# Mutating a minibinder against a hydrogenase maturation protease

The target is a hydrogenase maturation protease from Eubacteriales, or possibly one domain of it.

Target sequence: MIKIFAIGNIILGDDGIGVKVMEFIGAQLESYSEEVKVLIVGIDYIYCLNEINKEDTVILVDSTYFGIEPGRVSVLNLKECDKFISPCRDMHSENLLRVLREEYREIPGYLVGIEVEKVNYSLELSKTLKDNFSEITKKVFREIKRIIGDINA

Starting binder, a helical minibinder of 69 residues: NEIRRRFLLRQFDETMRILKGYADRMNDEDEAVVDFFLDFVEENPDDPGAIMDALYALQDFVLAIMERQ

In silico complex, binder last:
Amino acid sequence: MIKIFAIGNIILGDDGIGVKVMEFIGAQLESYSEEVKVLIVGIDYIYCLNEINKEDTVILVDSTYFGIEPGRVSVLNLKECDKFISPCRDMHSENLLRVLREEYREIPGYLVGIEVEKVNYSLELSKTLKDNFSEITKKVFREIKRIIGDINA
Amino acid sequence: NEIRRRFLLRQFDETMRILKGYADRMNDEDEAVVDFFLDFVEENPDDPGAIMDALYALQDFVLAIMERQ
Repeated sequence: MIKIFAIGNIILGDDGIGVKVMEFIGAQLESYSEEVKVLIVGIDYIYCLNEINKEDTVILVDSTYFGIEPGRVSVLNLKECDKFISPCRDMHSENLLRVLREEYREIPGYLVGIEVEKVNYSLELSKTLKDNFSEITKKVFREIKRIIGDINA
Repeated sequence: NEIRRRFLLRQFDETMRILKGYADRMNDEDEAVVDFFLDFVEENPDDPGAIMDALYALQDFVLAIMERQ
């Protein structure tokens, strides 16, 4: 199956962007393909790990801290995250990536990352991410469809 | 879920007790952050995921307070 995990803490402003995007488009993604299951896990990586089978492809949807334009969507192979991204250590996905590498070395995986503008103690997204939310969801949906197409090709 | 909820609430309460030991390092803005965490948990009492979100944010906050000189 293709397991899509939404990761982030919704009470830390833009850190919750992956969760909020996937809450909005998750049902549409599951309708798009029978092989897709969307799971909103927040920061519960143990729950995430318990849902992964060796046959699965994993897609993590999370916030990024690359210092690029806020709201920009990046797609990375999980092995690329290890190689290029020291800012990833502040992402919840970095701890999960390390565990996946140790326990499930052969599982194909992708990060679909959404760049933060502001991380604070708030239930609200930053103005930039809020104003561009519709565009962000469309980009994330498009990129996930591209990944699914590549897997099935 | 009830066992997981109770465990997370106990950890949240214990973390709050630790923070109280550093109250002299906190200003009014810090107190507002604590109130935000308490309000969030109170508004989501039966949601283990919400309690976990609040717990991890609180733990991060307490570490920042402990490191303040």

The site lies mainly on three target loops, G8 to L12, V41 to D44 and Y121 to L123, which mix hydrophobic side chains with polar groups. All structures and binding effects described here come from computer prediction, not from experiments.

Mutations are always in the binder. Each variant is built from, and compared with, the baseline, meaning the best design so far.

## M52F/Y56V

In helix 3, M52 rests against the target's I43 and D44, and Y56 against I43. If you tried M52F/Y56V, what outcome for predicted binding would you anticipate?

Result: A decline. The model cannot place the variant reliably. A rigid ring at 52 may fit poorly, or valine may weaken the helix at 56, but the effects cannot be separated. The starting design remains the baseline.

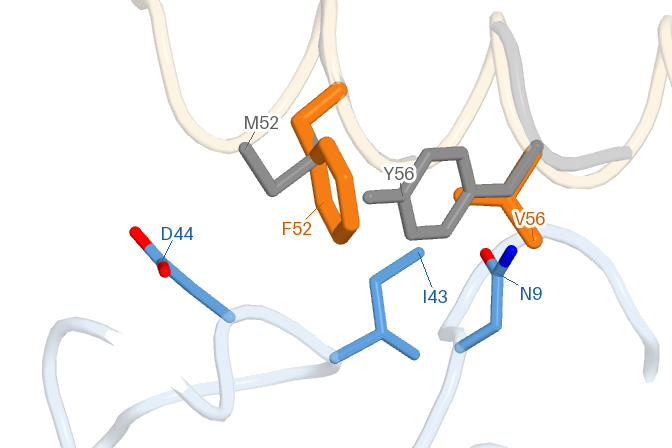
M52F/Y56V laid onto the earlier design's pose near target N9, I43 and D44, with old side chains gray, new ones orange and target residues blue. Here and below, any dashes link polar atoms that lie close in one sampled model; the text counts only contacts that most of the models share.

## F40M/M52L

F40, in helix 2, lies against the target's I11 and L123, while M52 meets I43 and D44. Suppose F40M/M52L were present. Would the design be predicted to bind more poorly?

Result: Yes, and the variant is dropped. Its position on the target is uncertain. Both replacements are hydrophobic, so shape may matter: methionine, for example, lacks the flat face of F40.

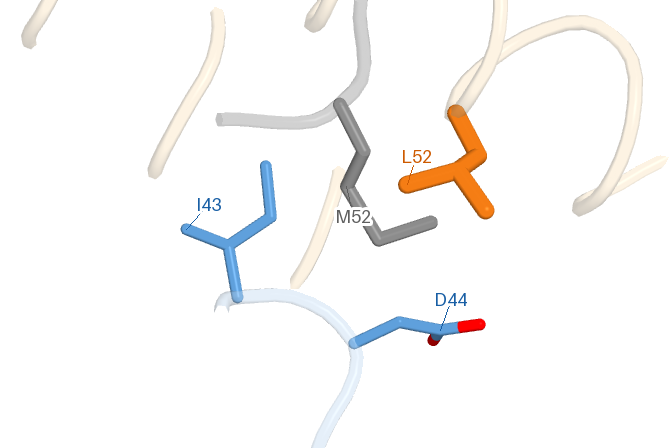
M52L beside target I43 and D44.

## M52L/E67A

M52 again starts against the target's I43 and D44. E67, near the end of helix 3, has no lasting target contact. How does M52L/E67A alter modelled recognition of the target?

Result: Recognition improves, and this becomes the baseline. L52 keeps the same partners, and A67 stays off the interface. Elsewhere, binder Y56 reaches target D90, A57 meets target Y121, and D60 hydrogen-bonds to that tyrosine. Helix 3 may sit better, though neither mutation can be credited alone. Since leucine is acceptable here, F40M is the likelier cause of the previous decline.

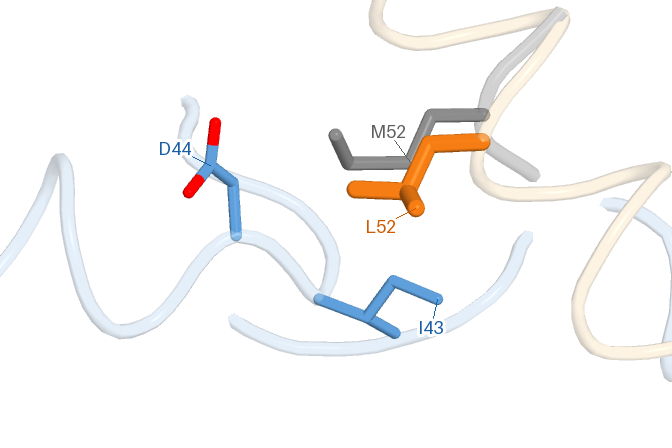
M52L with target I43 and D44.

## L52T/D60L/F61M

L52 contacts the target's I43 and D44. Farther along helix 3, D60 hydrogen-bonds to target Y121, and F61 both leans on that residue and makes a backbone hydrogen bond to it. How should L52T/D60L/F61M rank against the baseline in predicted binding?

Result: Far below it, with no dependable binding arrangement, so it is discarded. Leucine cannot supply D60's side-chain hydrogen bond, methionine removes a ring, and threonine offers less hydrophobic surface. Any of these could contribute.

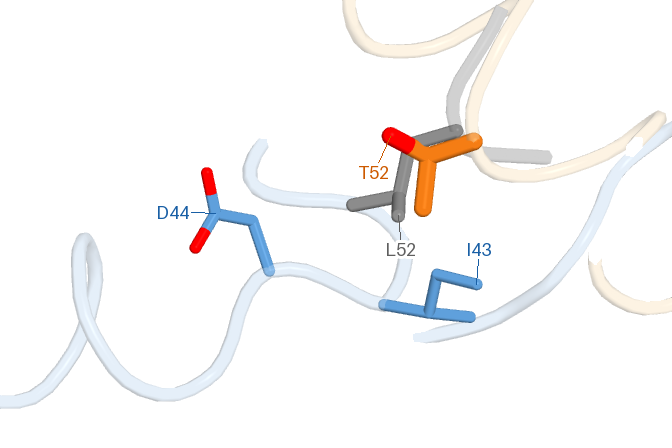
L52T laid onto the earlier design's pose, with target I43 and D44.

## G49N/D53Q/L63A

In helix 3, D53 touches the target's N9 and forms a backbone hydrogen bond with it. Neither G49 nor L63 consistently meets the target. Is the design expected to bind worse after G49N/D53Q/L63A?

Result: No, it is predicted to bind better, and all three mutations are kept. Q53 retains the N9 interactions, reaches target I43 and hydrogen-bonds to the backbone of target I10. N49 grazes target V41 through D44, while A63 makes no lasting contact. Glutamine's extra reach and its ability to donate hydrogen bonds offer a plausible explanation, although it is not tested alone.

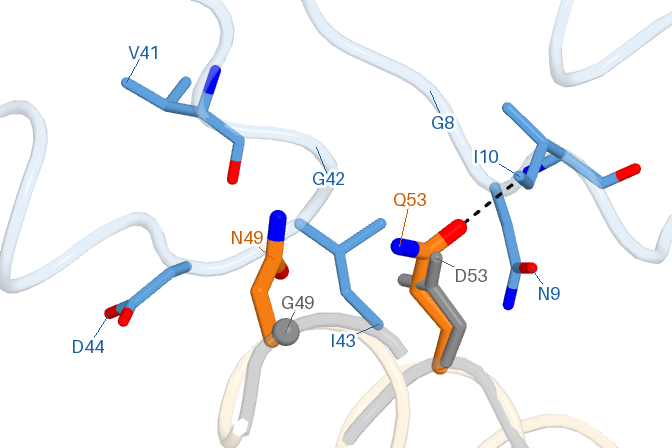
D53Q and G49N among target G8 to I10 and V41 to D44.

## Q53N/F61V

Q53 engages the target's N9, I10 and I43, and F61 sits against Y121. Can you tell whether Q53N/F61V improves predicted affinity?

Result: No, predicted affinity drops sharply, and the baseline stands. No trustworthy complex emerges. Asparagine may be too short to reach the target's I10 backbone, and valine offers Y121 much less surface than a phenyl ring.

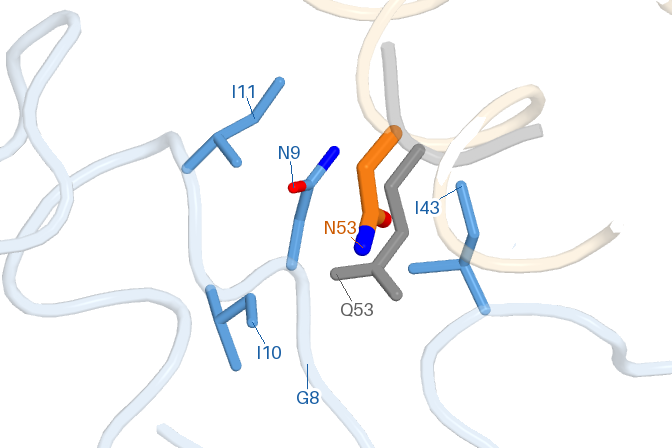
Q53N laid onto the earlier design's pose, with target G8 to I11 and I43.

## V33T/Q53E

V33, in helix 2, touches the target's Y121, while Q53 hydrogen-bonds to the backbone of I10. What would you anticipate for computed binding with V33T/Q53E?

Result: A large decline, with the binder's placement unresolved. Neither mutation is kept. Threonine brings a hydroxyl into a hydrophobic contact, and glutamate loses glutamine's hydrogen-bond donor. Negative charge at 53 is unlikely to be the whole explanation, since the starting design binds in the model with aspartate there.

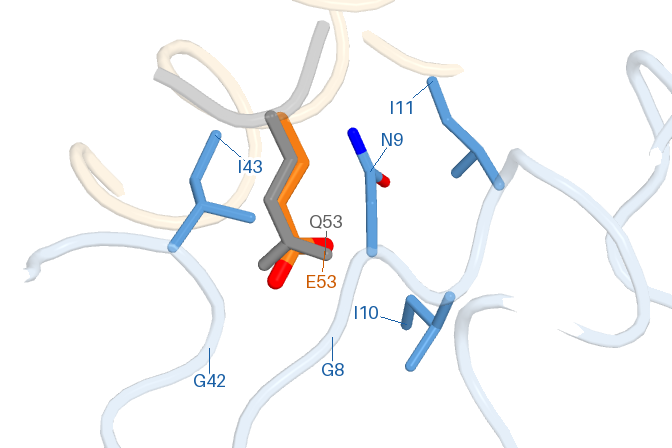
Q53E with target G8 to I11, G42 and I43.

## F61H

F61 lies against the target's Y121 and shares a backbone hydrogen bond with it. Suppose F61H were present. Would the design become a poorer binder in the model?

Result: Yes, much poorer, and F61 stays. The model no longer settles on a binding position. This mutation comes alone, so the loss belongs to position 61. Histidine is aromatic but smaller and more polar, which suggests that Y121 needs a sizeable hydrophobic partner. The loss of F61 may also help explain the earlier variants containing F61M and F61V.

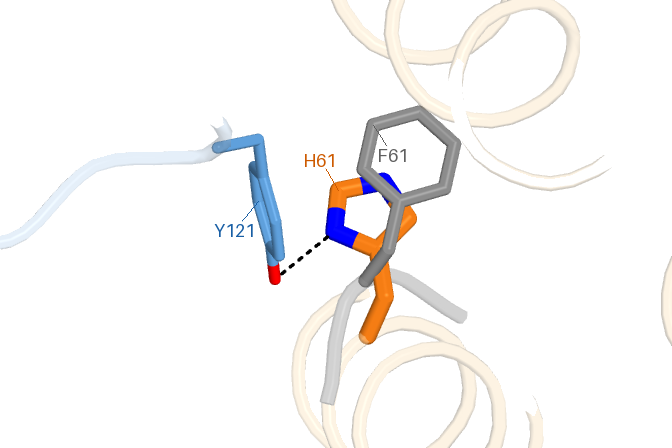
F61H beside target Y121.

## F36L/D60N

F36, in helix 2, spans the target's I11, Y121, S122 and L123. D60 hydrogen-bonds to Y121. How does F36L/D60N alter predicted recognition?

Result: Recognition is essentially unchanged, and the baseline is retained. L36 keeps the same partners, N60 only brushes Y121, and binder A57 loses contact with target I11 and L12. Apparently neither a ring at 36 nor the hydrogen bond from 60 is essential, although opposing effects could cancel.

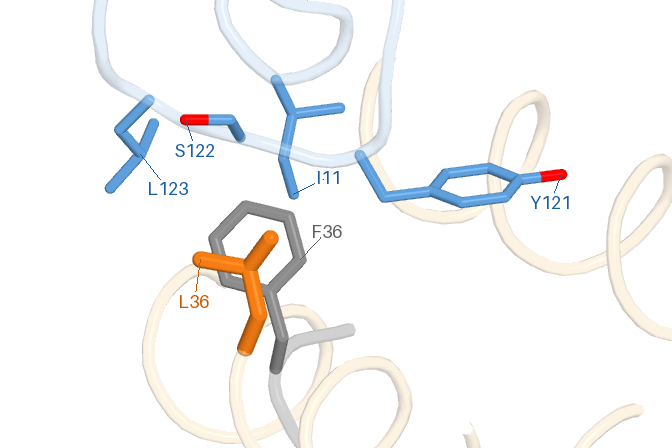
F36L with target I11 and Y121 to L123.

## F36W/F40V/Y56F

F36 covers the target's I11 and Y121 to L123, F40 meets I10, I11 and L123, and Y56 rests on L12 and I43. Where should F36W/F40V/Y56F rank against the baseline in modelled binding?

Result: Far below it. The variant has no reliable docked position and is set aside. Tryptophan may crowd position 36, while valine may leave a gap at 40. The effect of removing Y56's hydroxyl cannot be distinguished from these.

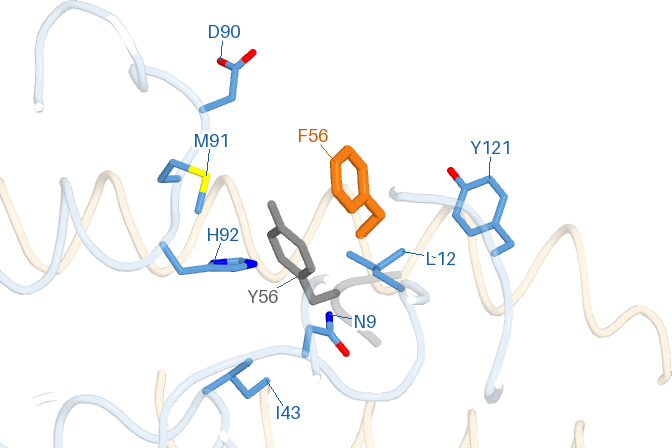
Y56F near target N9, L12, I43, D90 to H92 and Y121.

## V33I/F36M

V33 and F36 lie about a turn apart on helix 2. Both touch the target's Y121, and F36 also meets I11, S122 and L123. Is predicted binding worse after V33I/F36M?

Result: No, it is better, and the pair joins the baseline. Both residues keep their partners, while binder A57 loses its contact with target I11. The contacts do not explain the gain. A slightly larger isoleucine and a flexible methionine may together fit more closely around Y121.

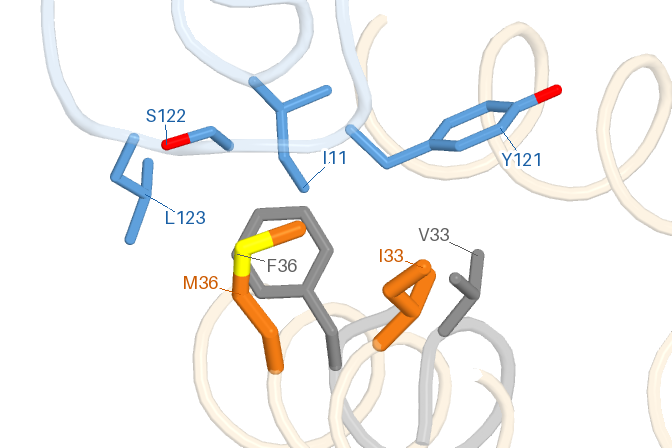
F36M and V33I with target I11 and Y121 to L123.

## L52M/Y56S

L52 sits against the target's I43 and D44, and Y56 now contacts L12, I43 and H92. Does L52M/Y56S improve computed affinity?

Result: No, computed affinity holds about steady, so the baseline is unchanged. M52 keeps the same partners, but S56 makes only glancing contact with target N9 and I43. Despite its broad contacts, the tyrosine appears dispensable.

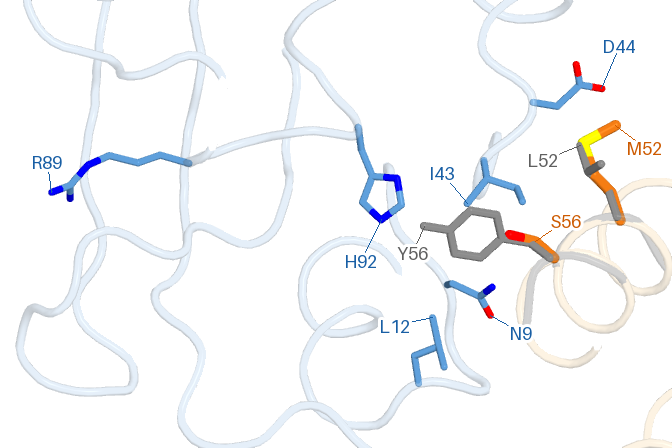
Y56S and L52M near target N9, L12, I43, D44, R89 and H92.

## F40Q/Q53N/Y56L/A57L

F40 meets the target's I10, I11 and L123, and Q53 engages N9, I10 and I43. Y56 touches L12, I43 and H92, and A57 touches L12. If you tried F40Q/Q53N/Y56L/A57L, what would you expect the model to predict?

Result: A large decline, leaving no well-defined complex, and nothing is carried forward. Glutamine puts a polar group in a hydrophobic patch, asparagine shortens the reach of 53, and leucine may overfill the space at 57. No single cause can be identified.

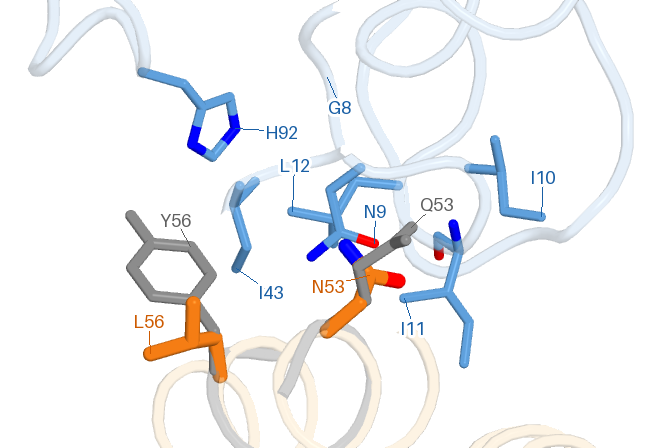
Y56L and Q53N laid onto the earlier design's pose, with target G8 to L12, I43 and H92.

## L52M/A54K/A57L/F61D

Along helix 3, L52 contacts the target's I43 and D44, A54 skims I11, A57 meets L12, and F61 lies against Y121. Would L52M/A54K/A57L/F61D make a poorer predicted binder?

Result: Yes, far poorer, and it is rejected. Its placement is again uncertain. Given the effect of F61H, a charged aspartate at 61 is a strong suspect, and larger residues at 54 and 57 may add crowding. M52, tolerated earlier, is a less likely cause.

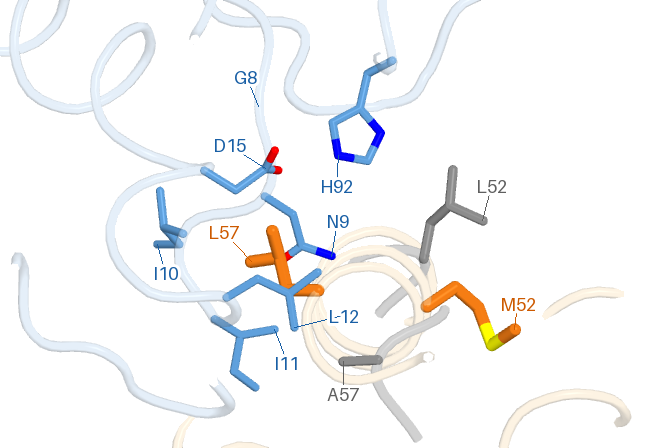
L52M and A57L laid onto the earlier design's pose, with target G8 to L12, D15 and H92.

## A50L

A50, near the start of helix 3, has no persistent contact with the target. How does A50L alter modelled recognition?

Result: Recognition improves, and L50 enters the baseline. The leucine lightly touches target I10. This mutation alone accounts for the gain, perhaps by extending the hydrophobic edge of the interface, though so slight a contact may not be the full reason.

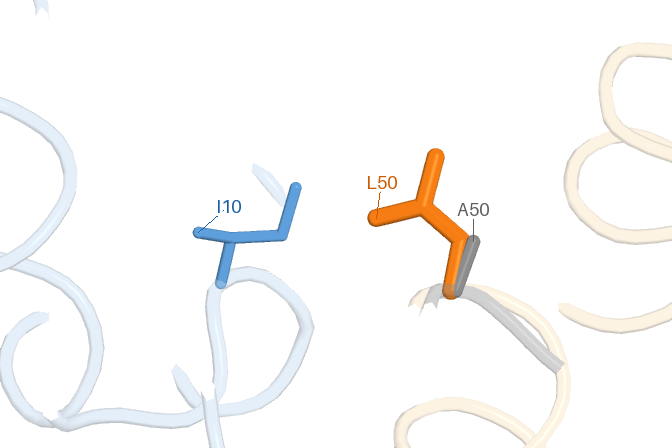
A50L beside target I10.

## F7S/Y22S/E31F/Y56S

F7 and Y22 in helix 1 and E31 in helix 2 make no regular target contact. Y56 rests on the target's L12 and I43 and now hydrogen-bonds to the backbone of R89. How should F7S/Y22S/E31F/Y56S rank against the baseline in predicted binding?

Result: Above it, and all four mutations are kept. S7, S22 and F31 remain off the interface, and S56 just grazes target N9 and I43. The contacts offer no explanation. Y56S was part of a neutral variant earlier, so the distant mutations may help indirectly, but none is isolated.

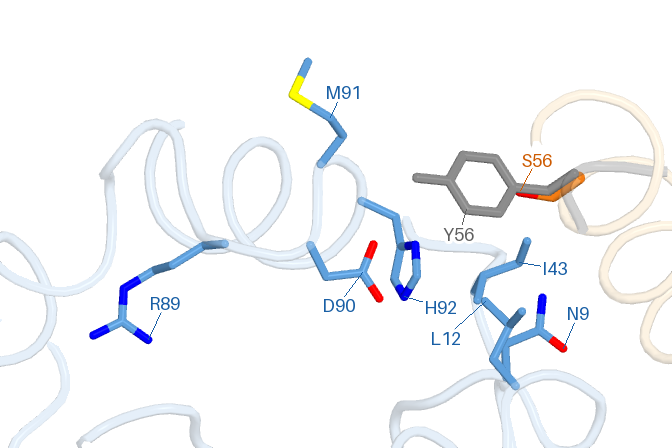
Y56S near target N9, L12, I43 and R89 to H92.

## The overall best design

The best design carries F7S/Y22S/E31F/V33I/F36M/G49N/A50L/M52L/D53Q/Y56S/L63A/E67A. It is predicted to bind far better than the starting design, and its interface is modelled with confidence.

Final sequence: NEIRRRSLLRQFDETMRILKGSADRMNDEDFAIVDMFLDFVEENPDDPNLILQALSALQDFVAAIMARQ

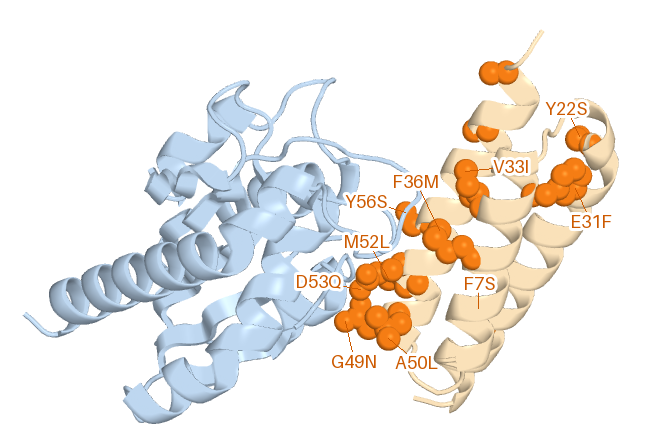
The whole final complex, with the target pale blue, the binder pale orange and side chains that differ from the start shown as orange spheres.

## What this target wants from a binder

The predictions favor a hydrophobic face from helices 2 and 3 covering the target's I10, I11, L12, Y121 and L123. Binder F61 against Y121 has the clearest support, since even histidine causes a large predicted loss. I33, M36 and F37 also meet that tyrosine, and position 36 accepts methionine, leucine or phenylalanine. F40 and the small A57 look worth keeping: every variant replacing either fares worse, though always with other mutations present. Leucine is favored over alanine at 50.

Around the target's N9 and I40 to D44, the predictions favor hydrophobic contact combined with specific polar bonds. Binder position 52 suits leucine or methionine against I43 and D44. Q53 reaches the backbone of target I10, N49 ends up hydrogen-bonded to the backbone of target I40 and V41, and binder R4, never mutated, retains its salt bridge with D44. Position 56 can be as small as serine, and 60 tolerates asparagine.

The main thing to avoid is a smaller or more polar residue at 61. On weaker evidence from combined mutations, the predictions also disfavor replacing F40, putting asparagine or glutamate at 53, making 33 polar, using threonine or phenylalanine at 52, and adding bulk at 36, 54 or 57.